The target is 7,8-dihydroneopterin aldolase from Bacillota.

Target sequence: MDKILISGLKVFAYHGVNPEEKRDGQNFILDISAGVDLSRACRSDRLEDTVSYAKIIKTALRAMTESSCDLLERAAQRVADRIFEEYPPVMELSVLLKKPEAPIRADFGYVAVSIHRKRGEPVA

Starting minibinder: GLPKLPTDQKSIKEAIKKASPEELEKLKKAIYDALLEVSKKWYKKDSKKSDKEVEKAAAEGTDAQFDAYADYYQ

Backbone model:
Amino acid sequence: MDKILISGLKVFAYHGVNPEEKRDGQNFILDISAGVDLSRACRSDRLEDTVSYAKIIKTALRAMTESSCDLLERAAQRVADRIFEEYPPVMELSVLLKKPEAPIRADFGYVAVSIHRKRGEPVA
Amino acid sequence: GLPKLPTDQKSIKEAIKKASPEELEKLKKAIYDALLEVSKKWYKKDSKKSDKEVEKAAAEGTDAQFDAYADYYQ
Repeated sequence: MDKILISGLKVFAYHGVNPEEKRDGQNFILDISAGVDLSRACRSDRLEDTVSYAKIIKTALRAMTESSCDLLERAAQRVADRIFEEYPPVMELSVLLKKPEAPIRADFGYVAVSIHRKRGEPVA
Repeated sequence: GLPKLPTDQKSIKEAIKKASPEELEKLKKAIYDALLEVSKKWYKKDSKKSDKEVEKAAAEGTDAQFDAYADYYQ
């Protein structure tokens, strides 16, 4: 399936279980892959035949800052939920939510969760 | 530092309900300045960016996130 890709989207938020995360916040990085049939827009060159990646970005930023979550899994799922809700042509989503500033006493680049969803797939 | 600020949609909406017009403008400025400070700190980690490049990147990222908050004020 054709994809719209958003890579390296930075957002500051307060997700985390640790008190310092909830108090101070940190930067998160989103990579989003939205499965959309792009064949019509590829022929027509018309905006109404695609989904705006600028609007997907705005939706993702709102979803990340709507409220704080304890778990990255919950935050990533909320991003997916809001994108599916707002953009009916989106049939699949991959959301990679990175936490490069996680306050863990170890040498690492980032910790992250990666979720993959199809429209209409049940979630608990 | 900066005062404790509402940083999510629910907290911002609650603060807006209580704010006078003057308080709302102070809240918006405080949120923007806090986001800008965090963004500058993030981009300063990139050793290849000049001070001007850091300021531009930080402002662009802050504007994007602040615009996402703008819907909460309506």

Every structure here is predicted, and every binding outcome is computed from those structures rather than measured.

Round 1 changes the binder's valine 38 to glycine and tryptophan 42 to phenylalanine, both in helix 2. Val38 rests on target Phe12, while Trp42 spreads across target Lys10, Asn27, Ile29, Pro100 and Glu101. Predicted affinity falls, and the starting design remains the incumbent. The variant cannot be placed reliably on the target. A smaller ring may underfill the broad patch that tryptophan covers, though the two substitutions are not separated.

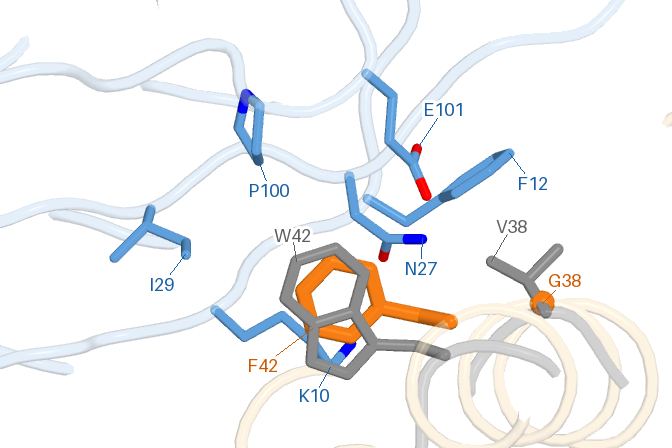
Binder tryptophan 42 to phenylalanine and valine 38 to glycine, with old side chains gray, new ones orange, and target residues including Lys10, Phe12 and Ile29 blue. Here and below, any dashes link polar atoms that lie close in one sampled model; the discussion ignores those that don't recur across predictions.

Round 2 takes binder tyrosine 43 to aspartate and lysine 45 to tyrosine, further along helix 2. Tyr43 lies against target Lys10, and Lys45 forms a salt bridge with target Glu101. The pair is predicted to be damaging. No dependable pose emerges, but removing a positive charge and adding a negative one plausibly suits the neighborhood of Glu101 poorly.

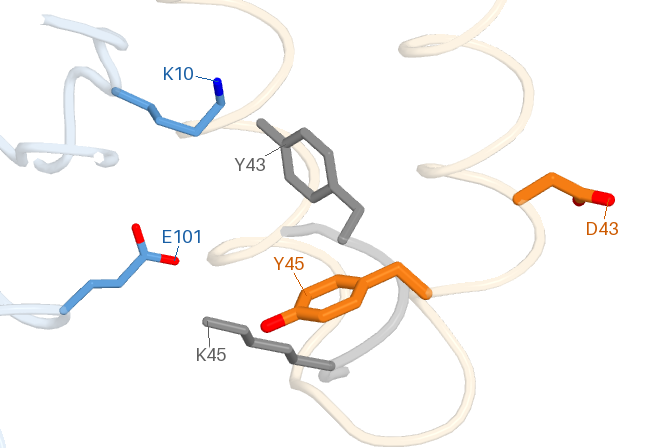
Binder tyrosine 43 to aspartate and lysine 45 to tyrosine, overlaid on the earlier pose beside target Lys10 and Glu101.

Round 3 changes binder serine 39 to phenylalanine in helix 2 and tyrosine 69 to phenylalanine in helix 3. Ser39 grazes target Lys10, and Tyr69 leans on target Thr65. The substitutions are predicted to be tolerated, without displacing the incumbent. Phe39 now sits against Lys10 and Phe69 keeps the Thr65 contact, while binder Leu35 leaves target Phe12. The tyrosine hydroxyl looks dispensable, and the gain and loss in packing may cancel.

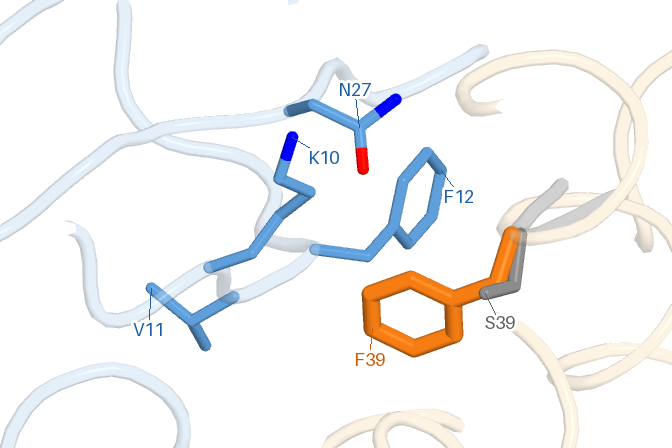
Binder serine 39 to phenylalanine, with target Lys10, Val11, Phe12 and Asn27.

In round 4, binder glutamine 9 goes to arginine and valine 38 to glutamate. Gln9, in the N-terminal loop, touches target Glu66 and makes backbone-to-backbone hydrogen bonds with it and Thr65; Val38 contacts target Phe12. Predicted affinity is about level, so the incumbent stays. Arg9 keeps the Glu66 contacts but loses the Thr65 bond and approaches the like charge of target Arg62. Glu38 still meets Phe12, and a new contact between binder Leu5 and target Tyr14 may offset the costs.

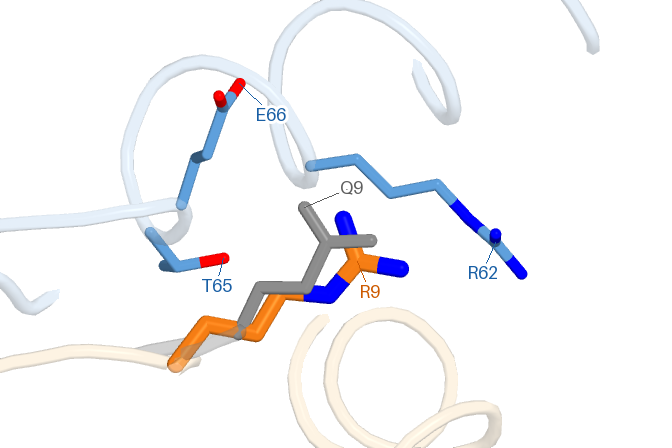
Binder glutamine 9 to arginine, with target Arg62, Thr65 and Glu66.

Round 5 changes binder lysine 45 to arginine and tyrosine 69 to glutamate. Lys45 pairs with target Glu101, and Tyr69 covers target Thr65. This variant is inferior by the score, and its placement is uncertain. Since arginine preserves the positive charge, suspicion leans toward Glu69, which trades an aromatic packing surface for a carboxylate.

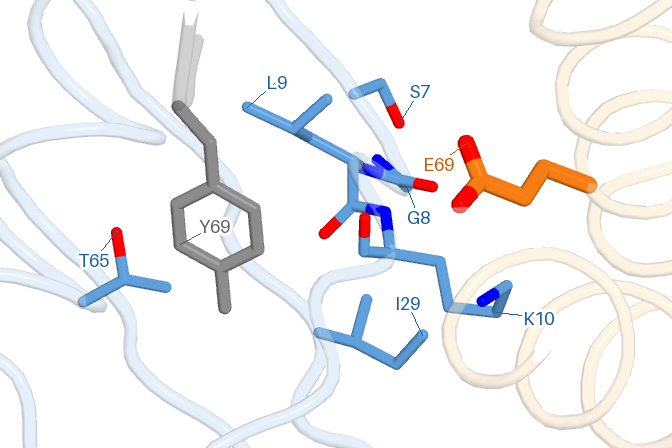
Binder tyrosine 69 to glutamate, overlaid on the earlier pose, with target residues including Lys10, Ile29 and Thr65.

Round 6 takes binder tryptophan 42 to tyrosine and glutamine 65 to phenylalanine. Trp42 occupies the patch around target Ile29 and Pro100, and Gln65, in helix 3, hydrogen-bonds to the backbone of target Phe12. The variant is predicted to bind more weakly. It has no trustworthy pose to inspect, but phenylalanine cannot make glutamine's side-chain hydrogen bond, and tyrosine offers less surface than tryptophan. Either loss could matter.

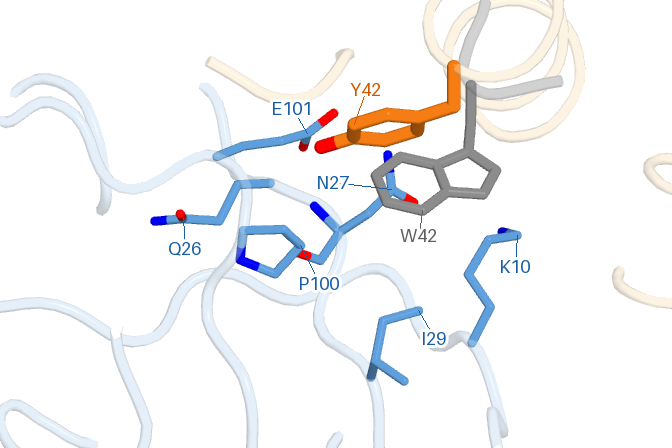
Binder tryptophan 42 to tyrosine, overlaid on the earlier pose near target Lys10, Asn27, Ile29 and Pro100.

Round 7 changes leucine 5 to isoleucine and threonine 7 to lysine in the binder's loop. Leu5 has no consistent partner, while Thr7 touches target Tyr14. Predicted affinity rises sharply, and both substitutions enter the new incumbent. Ile5 settles on target Phe12 and makes a backbone hydrogen bond to Tyr14. Lys7 keeps the Tyr14 contact and hydrogen-bonds to the backbone of target Lys22. Binder Leu35 loses Phe12, but a better-anchored loop probably outweighs that, with the credit belonging to the pair.

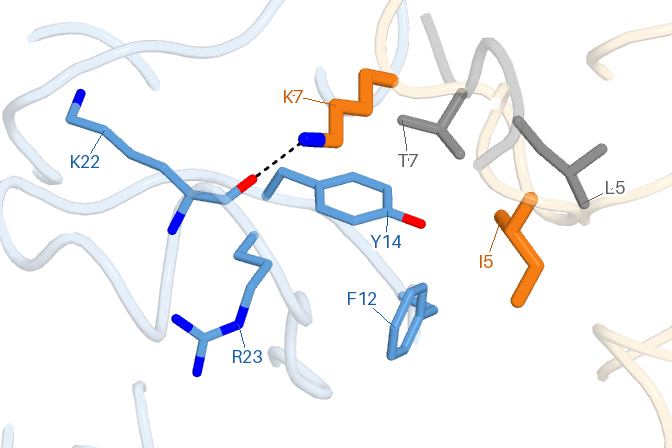
Binder threonine 7 to lysine and leucine 5 to isoleucine, with target Phe12, Tyr14, Lys22 and Arg23.

Round 8 takes binder isoleucine 5 to leucine and glycine 61 to glutamine. Ile5 engages target Phe12 and Tyr14, whereas Gly61, in helix 3, makes no lasting contact. The combination is predicted to be severely damaging and is discarded. Yet Leu5 touches both rings and retains the hydrogen bond, and Gln61 lies against target Lys10 and bonds to its backbone. These contacts do not explain the drop.

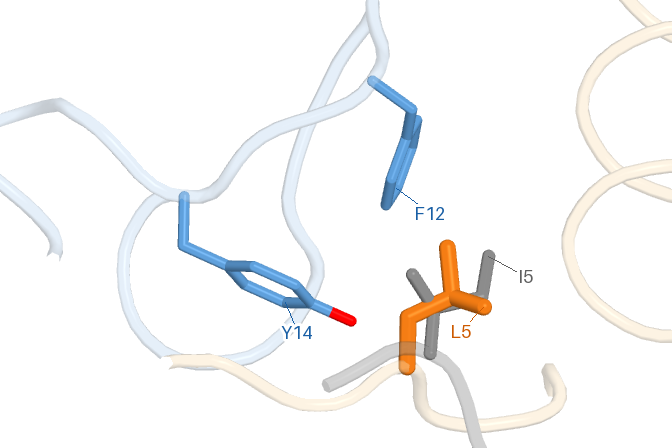
Binder isoleucine 5 to leucine, with target Phe12 and Tyr14.

Round 9 changes proline 6 to tyrosine and lysine 7 to tyrosine in the binder's loop. Pro6 brushes target Tyr14; Lys7 lies along that ring and bonds to the backbone of target Lys22. Predicted affinity falls steeply. Tyr6 finds no stable partner, Tyr7 keeps only the Tyr14 contact, and binder Ile5 loses its hold on target Phe12 and Tyr14. Losing proline's rigidity or adding bulky rings may disturb the loop's shape.

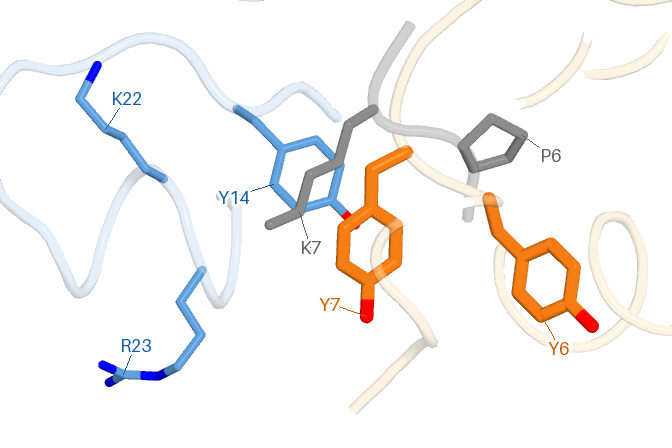
Binder lysine 7 to tyrosine and proline 6 to tyrosine, with target Tyr14, Lys22 and Arg23.

In round 10, binder isoleucine 5 goes to glutamine and aspartate 8 to serine. Ile5 sits on target Phe12 and bonds to Tyr14, and Asp8, in the same loop, touches target Ser67. The result is far inferior by the score, with no credible bound arrangement. A polar amide may be a poor replacement for hydrocarbon against Phe12, although Ser8 could also contribute.

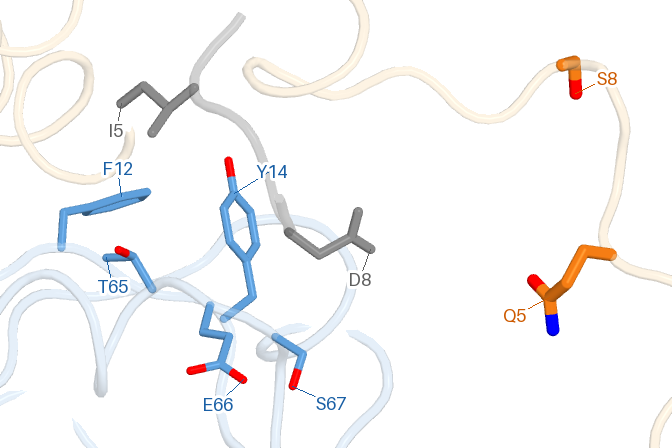
Binder isoleucine 5 to glutamine and aspartate 8 to serine, overlaid on the earlier pose near target Phe12, Tyr14 and Ser67.

Round 11 changes binder valine 38 to glycine and tyrosine 69 to leucine. Val38 rests on target Phe12, and Tyr69 on target Thr65. The pair is predicted to be advantageous and is carried forward into the incumbent. The binder shifts on the target: Gly38 makes a backbone hydrogen bond to target Asn27, and Leu69 contacts target Thr65 and Glu66. Binder Ile12 and Lys13 gain backbone-to-backbone bonds with Glu66, and binder Leu35 reaches Thr65. In exchange, binder Ile5 gives up Phe12 and its bond to target Tyr14, and binder Lys7 leaves Tyr14. Smaller side chains may let the helices seat differently. Gly38 was also in the unfavorable pair of round 1, so any benefit appears to depend on its company.

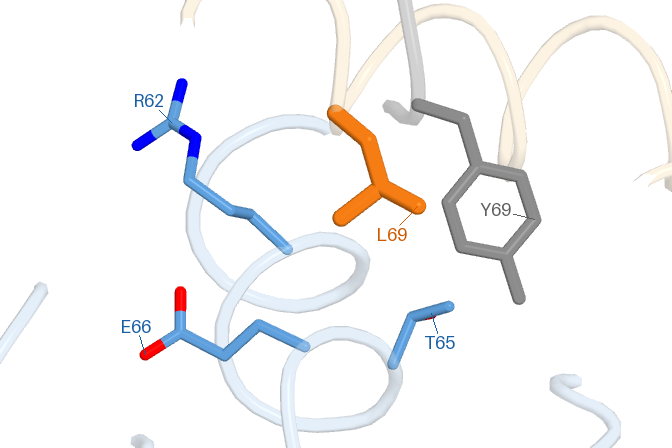
Binder tyrosine 69 to leucine, with target Arg62, Thr65 and Glu66.

Round 12 takes binder aspartate 8 to glutamate and glutamine 65 to tyrosine. Asp8 now has no regular partner, while Gln65 touches target Val11 and Thr65 and hydrogen-bonds to Thr65 and the target's Phe12 backbone. The variant is predicted to bind much more weakly and cannot be positioned with confidence. Tyr65 is the likelier cause, since a bulky phenol would struggle to reproduce the bonding of an amide.

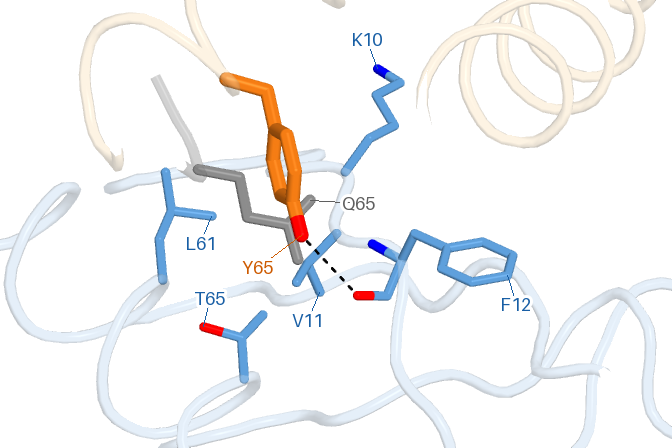
Binder glutamine 65 to tyrosine, with target Lys10, Val11, Phe12, Leu61 and Thr65.

Round 13 changes leucine 35 to isoleucine and serine 39 to phenylalanine in the binder's helix 2. Leu35 meets target Thr65, and Ser39 now hydrogen-bonds to target Lys10. Predicted affinity falls. Both new side chains gather on target Phe12, with Phe39 also touching Lys10 and Val11. Binder Gln65 trades its packing on Val11 for Phe12, and binder Ile12 and Lys13 lose their bonds to target Glu66. Phe39 was tolerated in round 3, so the cost may come from Ile35 or from replacing a serine that has since gained a hydrogen bond.

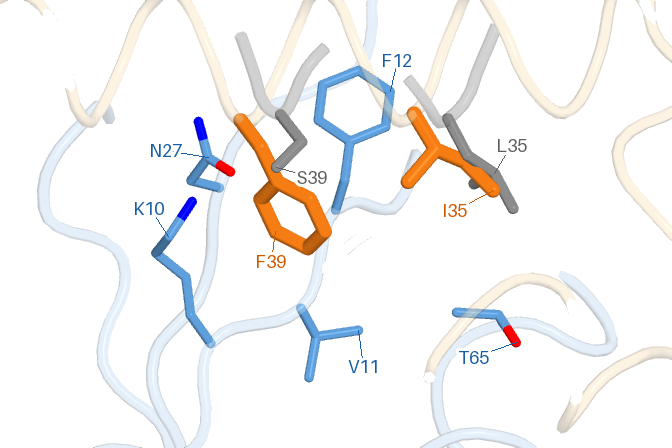
Binder serine 39 to phenylalanine and leucine 35 to isoleucine, with target Lys10, Val11, Phe12, Asn27 and Thr65.

In round 14, binder proline 6 goes to valine and isoleucine 12 to glutamate. Pro6 has no persistent contact; Ile12, in helix 1, lies against target Glu66 and bonds to its backbone. By the score, the variant is far inferior. Val6 only skims target Glu66, Ser67 and Ser68, and Glu12 disengages. Binder Lys13 and Tyr72 also lose hydrogen bonds to Glu66, although binder Ala68 gains contact with target Lys58. Repulsion between the two glutamates is a plausible cause.

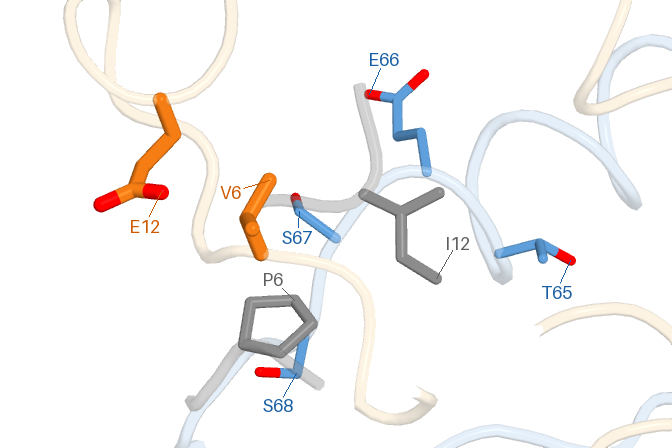
Binder proline 6 to valine and isoleucine 12 to glutamate, with target Thr65, Glu66, Ser67 and Ser68.

Round 15 changes binder leucine 35 to phenylalanine and glycine 38 to asparagine. Leu35 touches target Thr65, and the Gly38 backbone bonds to target Asn27. These substitutions are predicted to be strongly damaging. Both new residues contact target Phe12, and Phe35 keeps Thr65, but the Asn27 bond disappears, as does the one from binder Ser39 to target Lys10. Added bulk may hold helix 2 away from these target strands in the shifted pose.

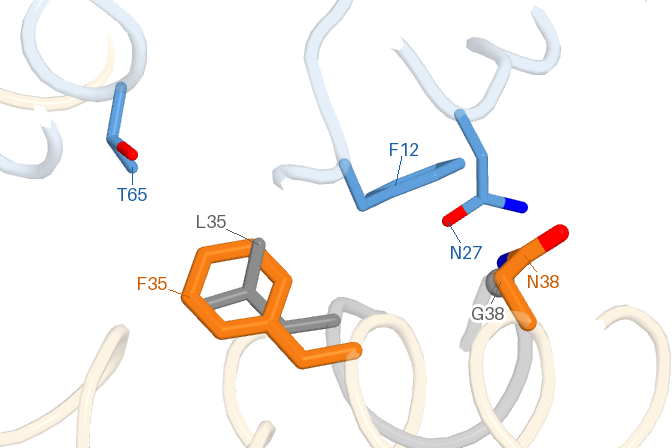
Binder leucine 35 to phenylalanine and glycine 38 to asparagine, with target Phe12, Asn27 and Thr65.

Round 16 takes binder serine 39 to lysine and leucine 69 to arginine. Ser39 bonds to target Lys10, and Leu69 lies across target Thr65 and Glu66. Predicted affinity falls a long way, and the modelling settles on no clear pose. Lys39 might be repelled by Lys10, and Arg69 puts a charge where only uncharged side chains have fared well.

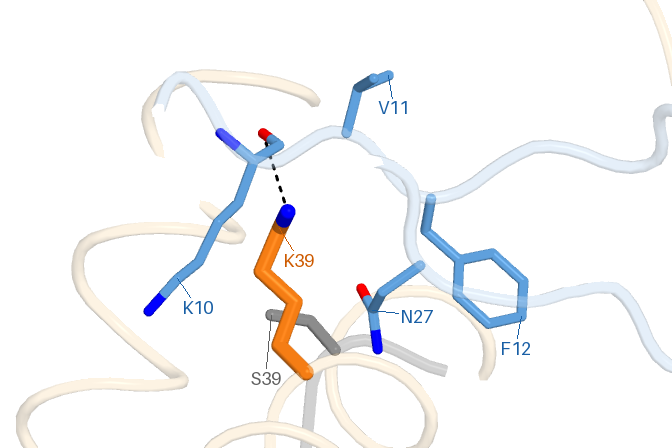
Binder serine 39 to lysine, with target Lys10, Val11, Phe12 and Asn27.

Round 17 changes binder isoleucine 5 to leucine and lysine 7 to threonine, restoring the starting loop. In the incumbent, Ile5 contacts target Tyr14, and Lys7 just reaches target Lys22. Predicted affinity is essentially unchanged, and the incumbent is kept. Leu5 only grazes Tyr14, and Thr7 has no lasting partner. The pair that mattered so much in round 7 seems to count for little after the shift, perhaps because the helices now carry the interface.

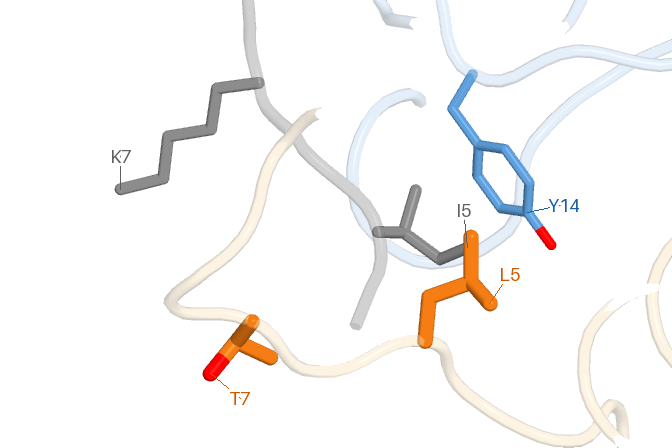
Binder lysine 7 to threonine and isoleucine 5 to leucine beside target Tyr14, with the old binder overlaid on the new pose.

The best design is the incumbent from round 11, predicted to bind far more tightly than the start. It carries leucine 5 to isoleucine, threonine 7 to lysine, valine 38 to glycine and tyrosine 69 to leucine.

Final sequence: GLPKIPKDQKSIKEAIKKASPEELEKLKKAIYDALLEGSKKWYKKDSKKSDKEVEKAAAEGTDAQFDALADYYQ

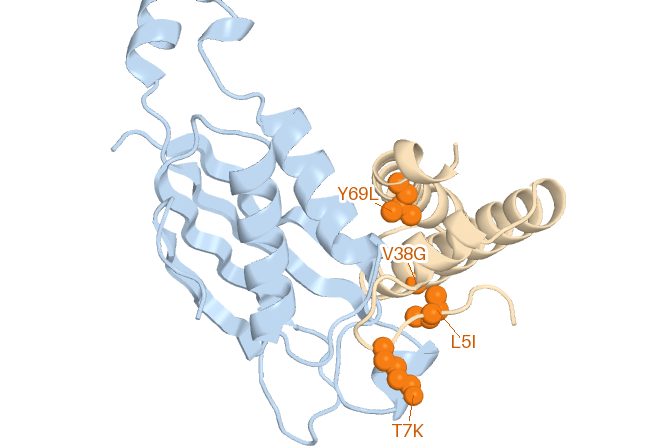
The final complex, with the target pale blue, the binder pale orange and side chains that differ from the start as orange spheres.

Because substitutions came in pairs, preferences at single positions remain inferences. On the binder's helix 2, the predictions favor a broad aromatic Trp42 over the patch around target Ile29 and Pro100, Tyr43 against target Lys10, and a positive Lys45 beside target Glu101. In the final pose they also favor small residues at binder positions 38 and 39, hydrogen-bonded to target Asn27 and Lys10, and Leu35 against target Thr65.

On helix 3, they favor the amide of Gln65, bridging target Thr65 and the Phe12 backbone, and an uncharged packing residue such as leucine at 69. Nearby, binder Ala68 and Tyr72 meet target Arg62. Target Glu66 is held by binder Tyr72, the hydrophobic side chain of Ile12, and the backbones of Ile12 and Lys13. The binder's loop near target Tyr14 appears to matter mainly in the earlier pose.

The predictions disfavor variants with a smaller ring at binder position 42, an aromatic at 65, a charge at 69, an acid at 12 or 43, or, once the pose has shifted, extra bulk at 35, 38 and 39.